# Design review: a minibinder for the RTF1 Plus3 domain

The target is the Plus3 domain of human RNA polymerase-associated protein RTF1 homolog.

Target sequence: VSLPEELNRVRLSRHKLERWCHMPFFAKTVTGCFVRIGIGNHNSKPVYRVAEITGVVETAKVYQLGGTRTNKGLQLRHGNDQRVFRLEFVSNQEFTESEFMKWKEAMFSAGMQLPTLDEINKKELSIKEALN

Starting binder sequence: SGVSPEEAKRQARIFLKLVERAYKLKPWGADLIIEEAENVLRGELDLESVLKDIISWAKIMLDNVDEDEVEEIEELEKILSYAQEVLERIRAAR

Structure prediction before any mutation:
Amino acid sequence: VSLPEELNRVRLSRHKLERWCHMPFFAKTVTGCFVRIGIGNHNSKPVYRVAEITGVVETAKVYQLGGTRTNKGLQLRHGNDQRVFRLEFVSNQEFTESEFMKWKEAMFSAGMQLPTLDEINKKELSIKEALN
Amino acid sequence: SGVSPEEAKRQARIFLKLVERAYKLKPWGADLIIEEAENVLRGELDLESVLKDIISWAKIMLDNVDEDEVEEIEELEKILSYAQEVLERIRAAR
């Protein structure tokens, strides 16, 4: 991929994750998708990162997520860094150009390849099939 | 404001030490907090704004840490508690 809109095709919003988190194939459906994850503020402004969902875990604590409760977290990867985040910290908004460019830098620094458009197309189709 | 430039720099040095200890536990965004604290040392940012960012960051990291990661929890709780204490002091001094 070379443009943020290409990766946004497999970006999952918090609203979608809320709707899907109790479905039997949730982990399989969301693994390989991407999220815009909130990590705090920098210079008094919210900071988000592009991250790949590498898995779904069940954590010890149940928390409120919109109109539902869950104990699920997403195993996320940004370059060499991996960390579990609760679904509540996922943004509903699309990646910005700056966030996308920082992600590409993190991937290059980690010696990792970016997903191809063919891989994005395949994942997008697999999501559509899982929802039927 | 409620804090002298010298007190702001003193606090920034303390937070640099605390956050640098935590960074080897791989908390996402610690590098951004370090940058802000360094800017307080240069007189380029006010301490109160940096304390708010530290508090926000630490809360998010603590919400997302496994209960088994006792060392990470301890370091983040120290950072959070101290940042809240210093922020309260600054606000009380106004």

All structures here are predicted, and the binding outcomes are computed from them rather than measured.

## The Trp28 loop and the start of binder helix 2

Round 1 swaps the binder's glycine 29 to tryptophan, aspartate 31 to tyrosine and glutamate 35 to histidine, which greatly weakens predicted binding. In the starting design, Gly29 grazes the target's Ile39 and Arg49, Asp31 forms a salt bridge with that arginine, and Glu35 hydrogen-bonds to target His42. The variant cannot be placed reliably on the target. Large rings may crowd the surface around Arg49, but no single swap can be blamed.

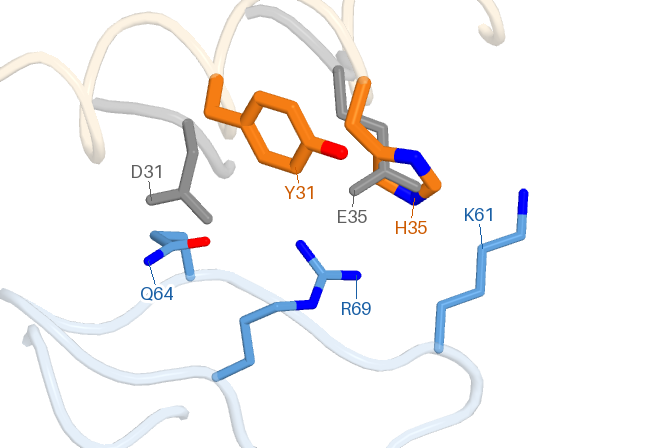
Glutamate 35 to histidine and aspartate 31 to tyrosine, with the old binder laid onto the new pose, old side chains in gray, new ones in orange, and target Lys61, Gln64 and Arg69 in blue. The close-ups each come from a single predicted structure, whose polar contacts are dashed; only those that persist from model to model count as bonds in the text.

Round 2 changes binder aspartate 31 to glutamate. Versus the running best, still the starting design, this variant is predicted to be about as good a binder. The longer acid keeps the salt bridge to target Arg49, which suggests that either length can reach the flexible arginine. Binder Ser56 also gains a hydrogen bond to target Asn41, without evident benefit, and the swap is not kept.

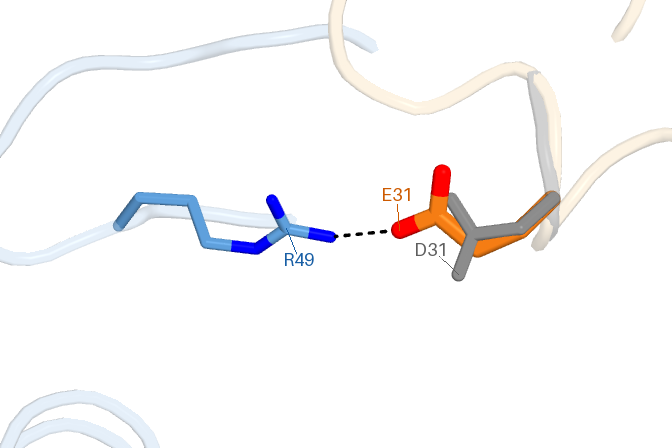
Aspartate 31 to glutamate, beside target Arg49.

Round 3 combines tryptophan 28 to methionine, leucine 32 to isoleucine and methionine 61 to glutamine in the binder, and makes modelled binding weaker. Trp28 lies across the target's strands, against Ile39, Ala51, Leu76, His78, Asp81, Gln82, Arg83 and Phe85. Methionine reaches much of this patch but loses Ala51, Gln82 and Arg83. Binder Ile32 trades target His42 for Arg49, while Gln61 hydrogen-bonds to target Arg83 but gives up the old nonpolar contacts. Losing the broad indole ring is a plausible cost, though the swaps are not separated. The starting design stays.

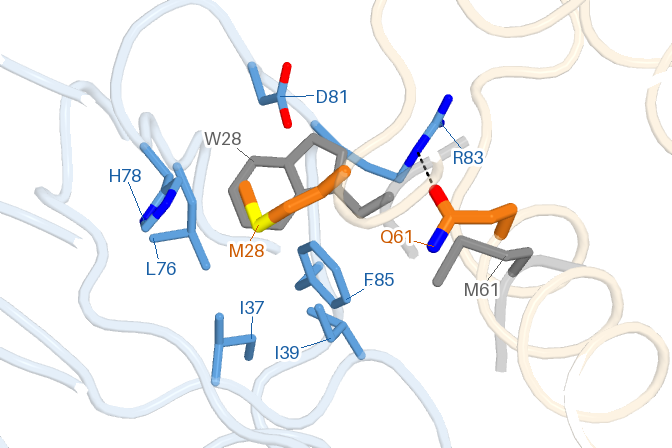
Tryptophan 28 to methionine and methionine 61 to glutamine, among target Ile37, Ile39, Leu76, His78, Asp81, Arg83 and Phe85.

Round 4 takes the binder's lysine 26 to glycine, tryptophan 28 to proline and leucine 32 to isoleucine. In this variant, predicted recognition of the target is far poorer. Beforehand, Lys26 brushes target Asp81, Trp28 covers its patch, and Leu32 rests on target His42 and Val47. Afterwards, no dependable binding arrangement emerges. Glycine loosens a backbone and proline constrains it, so the loop may change shape as well as losing its aromatic ring. All three swaps are dropped.

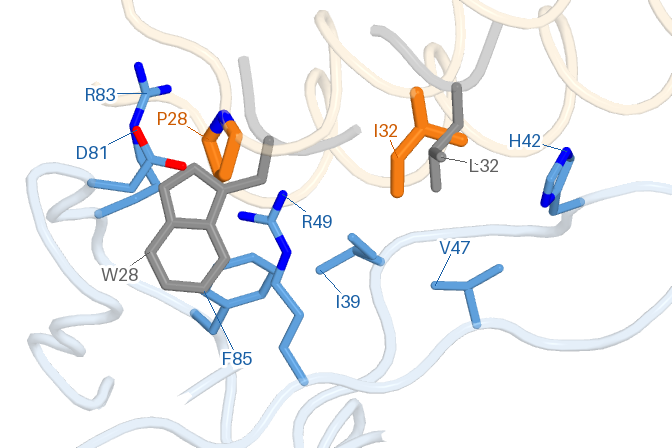
Tryptophan 28 to proline and leucine 32 to isoleucine, with target Ile39, His42, Val47, Arg49, Asp81, Arg83 and Phe85.

## The target's edge at Asn41 and His42

Round 5 swaps serine 56 to asparagine in binder helix 3. As I read the predictions, this is a gain for binding. Both side chains only skim target Gly40 and Asn41, so the contacts do not explain the improvement. An amide reaches farther than a hydroxyl and can both donate and accept hydrogen bonds, which may suit this polar edge. The Asn56 variant becomes the running best.

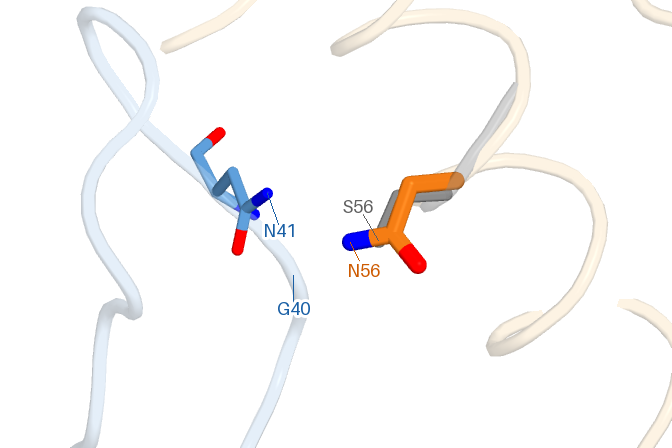
Serine 56 to asparagine, near target Gly40 and Asn41.

In round 6, glutamate 36 to serine in binder helix 2 weakens computed binding to the target. The glutamate lies against target His42, hydrogen-bonds to it and also bonds to the backbone of target Asn43. Serine retains only the hydrogen bond to His42. Nearby, binder Leu32 shifts from that histidine to target Ile39, and binder Asp53 comes against the histidine. Serine is probably too short to span this turn of the target, and Glu36 stays.

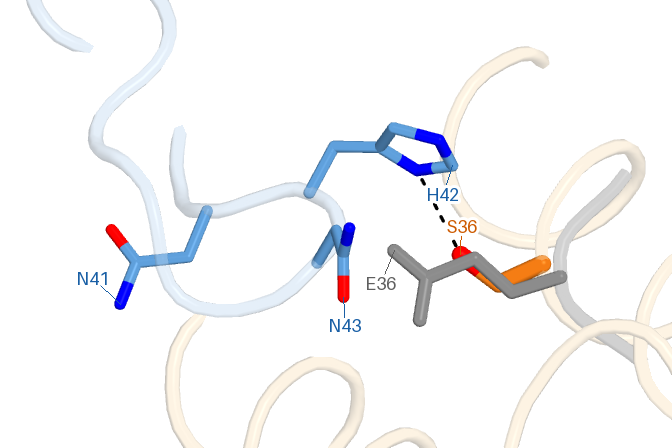
Glutamate 36 to serine, with target Asn41, His42 and Asn43.

Round 7 changes the neighbouring binder residue, glutamate 35 to serine. Against the running best, the variant is expected to bind about equally well. Glu35 leans on target His42, whereas serine hardly reaches it, and elsewhere binder Glu67 gains contact with target Ala60. Since the same shortening is costly at position 36, Glu35 appears to be the less important of the two acids. The swap is not carried forward.

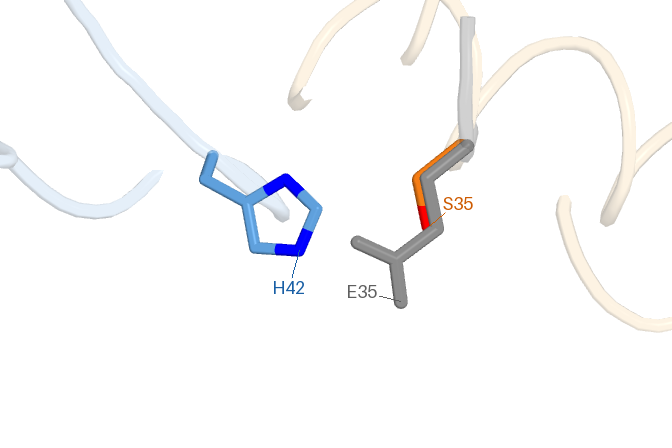
Glutamate 35 to serine, beside target His42.

## Binder helix 3 and the target's strand face

In round 8, leucine 25 to arginine in binder helix 1 makes predicted binding essentially no different. Either residue has only glancing contact with target Arg83, so the added positive charge can presumably keep its distance. Small rearrangements elsewhere, including binder Trp28 meeting target Ile37 and binder Met61 losing its packing against Arg83, bring no net change. Leu25 remains.

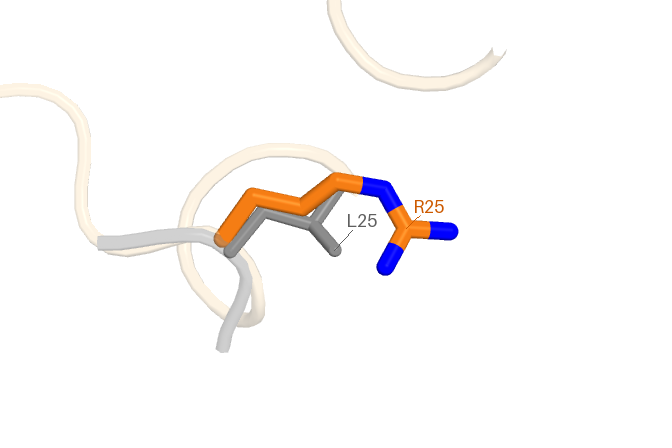
Leucine 25 to arginine, with no target residue close enough to draw.

Round 9 swaps isoleucine 60 to tryptophan in binder helix 3, and modelled recognition of the target is much poorer. Ile60 sits against target Ile39 and Phe89, a nonpolar match for its branched side chain. With tryptophan, the prediction finds no trustworthy placement for the binder. Both residues are hydrophobic, so size and shape are the likely problem: an indole may not fit between the helix and the target. Ile60 is retained.

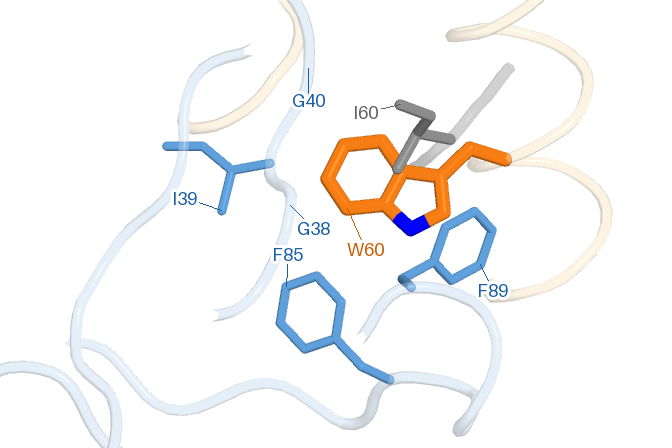
Isoleucine 60 to tryptophan, with target Gly38, Ile39, Gly40, Phe85 and Phe89.

Round 10 changes binder asparagine 56 to histidine. To my eye, the predictions mark this as a large loss for binding. Histidine presses against target Gly40 and Asn41, which asparagine only skims. Elsewhere, binder Ser49 gains a hydrogen bond to target Ser44, and binder Lys26 moves against the like-charged target Arg83. The ring may be too bulky for a spot that accepts serine and asparagine, nudging the binder into a less favorable position. Added contact need not mean a better fit, and Asn56 stays.

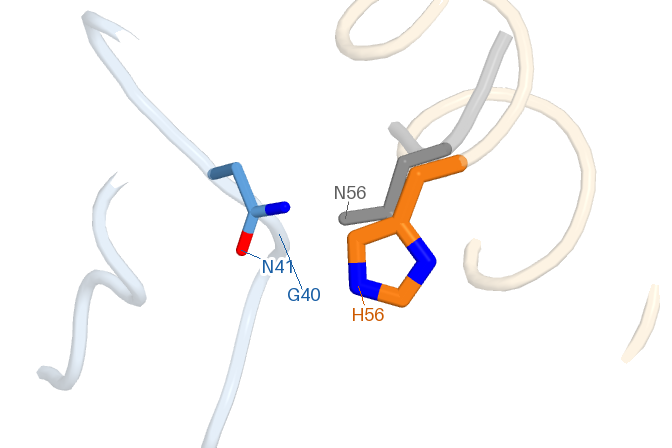
Asparagine 56 to histidine, near target Gly40 and Asn41.

Round 11 brings together glycine 2 to serine, proline 27 to phenylalanine and tryptophan 28 to glutamate in the binder, and the set weakens predicted binding. Position 2 has no lasting contact with the target either way, while Phe27 settles against target Arg83, which proline only grazes. Glu28 keeps target Ile39 and His78 and forms a salt bridge with Arg49, but it loses contacts including Leu76 and Phe85 and brings a negative charge close to Asp81. The salt bridge from binder Glu72 to target Arg83 also disappears. An acid is probably a poor substitute for a ring on this partly nonpolar patch, although its effect is not isolated. None of the swaps is kept.

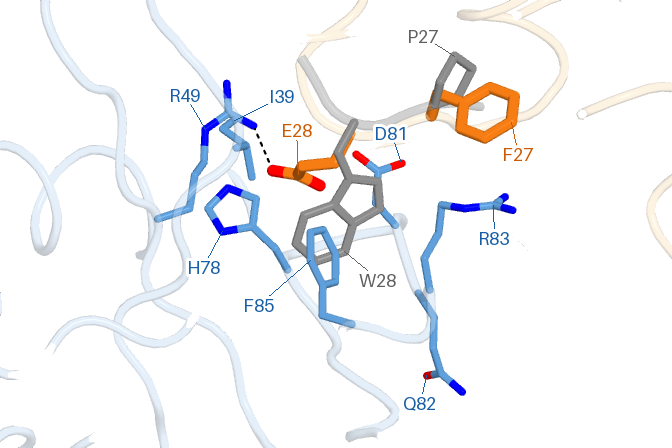
Tryptophan 28 to glutamate and proline 27 to phenylalanine, among target Ile39, Arg49, His78, Asp81, Gln82, Arg83 and Phe85.

Round 12 repeats binder aspartate 31 to glutamate, now with Asn56 present. Compared with the running best, the variant is modelled as a roughly equal binder. The salt bridge to target Arg49 again survives, and binder Trp28 also comes against that arginine. As in round 2, the two acids look interchangeable, and Asp31 remains.

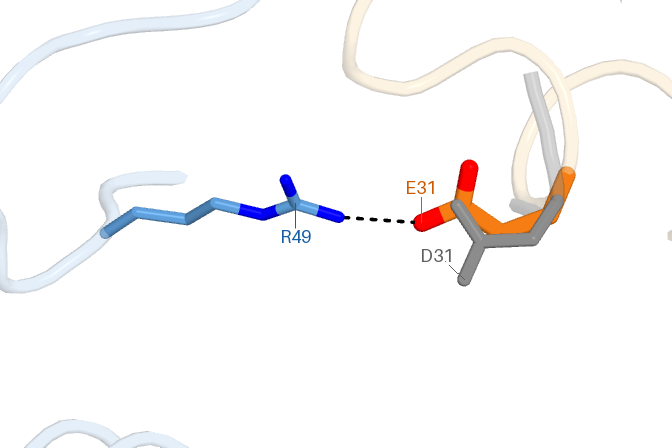
Aspartate 31 to glutamate, shown with target Arg49.

In round 13, aspartate 53 to threonine in binder helix 3 makes computed binding far weaker. Asp53 rests on target Asn41 and hydrogen-bonds to the backbone of target Asn43 and Ser44. The threonine variant yields no reliable model of the complex. A carboxylate is well suited to accepting hydrogen bonds from a loop's backbone amides, and a neutral, branched threonine probably cannot reproduce that geometry. The swap is discarded.

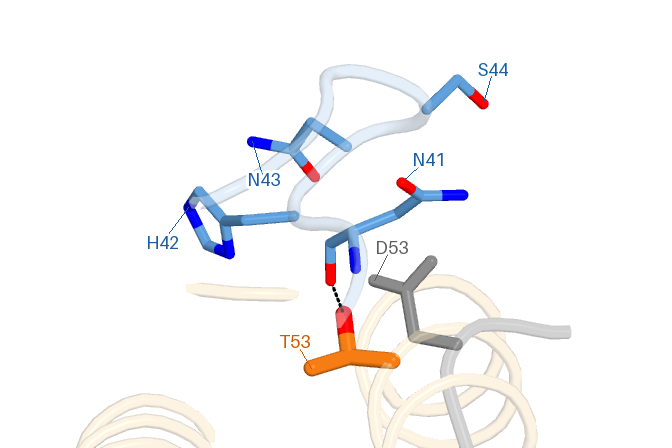
Aspartate 53 to threonine, with target Asn41, His42, Asn43 and Ser44.

## The target's Arg83 to Phe89 stretch

Round 14 swaps the binder's lysine 26 to isoleucine, aspartate 63 to alanine and glutamate 75 to isoleucine. In this variant, predicted recognition of the target is better. Ile26 lies against target Arg83, which the lysine scarcely meets. Ala63 preserves the backbone hydrogen bond to target Arg86 and the contact with Phe89, and now also nestles against Arg86. Position 75 makes no consistent target contact before or after. Meanwhile, target Arg49 loses its salt bridge to binder Asp31 and gains contact with Trp28.

Removing poorly placed charges may help, since some earlier models put binder Lys26 near target Arg83, or binder Asp63 near target Glu88. The credit cannot be divided, and all three swaps enter the running best.

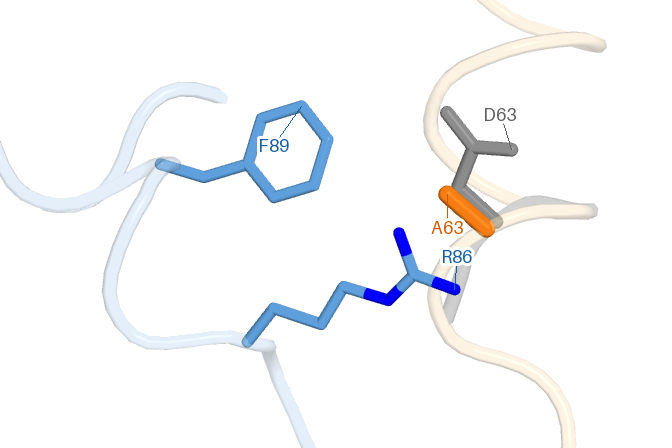
Aspartate 63 to alanine, beside target Arg86 and Phe89.

Round 15 changes binder methionine 61 to serine, which I read as close to a non-event for predicted binding. Serine gives up the methionine's packing against target Ile39, Arg83 and Phe85 but keeps the backbone hydrogen bond to Arg83. Elsewhere, binder Glu35 gains a hydrogen bond to target His42, and binder Glu72 loses its salt bridge to Arg83. The backbone at position 61 may matter more than the side chain, however well packed that looks. Met61 stays.

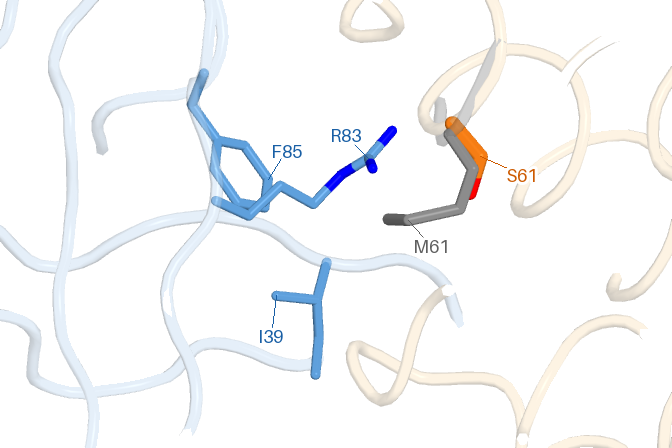
Methionine 61 to serine, with target Ile39, Arg83 and Phe85.

In round 16, aspartate 66 to leucine, in the loop after binder helix 3, slightly strengthens modelled binding. The aspartate has no persistent partner on the target, whereas leucine reaches target Val84. This small hydrophobic addition plausibly explains the modest gain, which comes despite the loss of the salt bridge from binder Glu72 to target Arg83. Leu66 is carried forward.

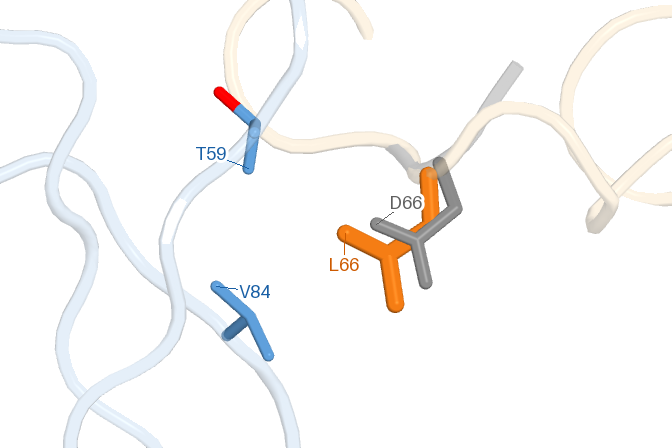
Aspartate 66 to leucine, near target Thr59 and Val84.

## The whole interface

The best design overall carries serine 56 to asparagine, lysine 26 to isoleucine, aspartate 63 to alanine, glutamate 75 to isoleucine and aspartate 66 to leucine. It is predicted to bind far better than the starting design, and its interface is modelled with confidence.

Final binder sequence: SGVSPEEAKRQARIFLKLVERAYKLIPWGADLIIEEAENVLRGELDLESVLKDIINWAKIMLANVLEDEVEEIEILEKILSYAQEVLERIRAAR

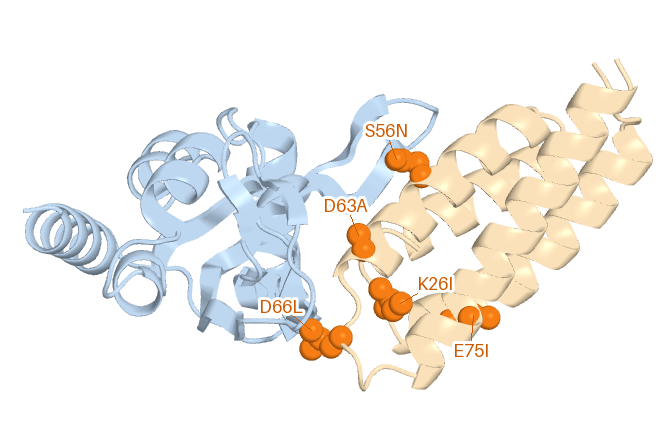
The whole final complex, with the target in pale blue, the binder in pale orange and the side chains that differ from the start as orange spheres.

On the target's strand face, the predictions favor a broad aromatic residue at binder position 28, covering target Leu76, His78, Arg83 and Phe85. Every variant lacking that tryptophan fares worse, though each carries other swaps too. They also favor a moderately sized aliphatic residue at binder position 60, against target Phe89. Binder Asn64 meets target Phe85, Phe89 and the Arg86 backbone, but is never varied.

Along the target's Asn41 to Ser44 turn, the predictions favor polar side chains with the reach to make hydrogen bonds: aspartate at binder position 53, glutamate at 36, and asparagine at 56, which bonds to target Asn41 in the final model. Near target Arg83, Val84 and Arg86 they lean toward nonpolar residues, with binder Leu66 helping slightly and Ile26 and Ala63 supported only as a group with Ile75. Binder positions 25, 31, 35 and 61 tolerate the single swaps tried, and the final design does without the salt bridges to target Arg49 and Arg83.

The predictions argue against bulky rings at binder positions 56 and 60, and against small hydroxyl residues in place of the acids at 36 and 53. Less certainly, they also disfavor replacing Trp28 or loading binder positions 29, 31 and 35 with rings all at once.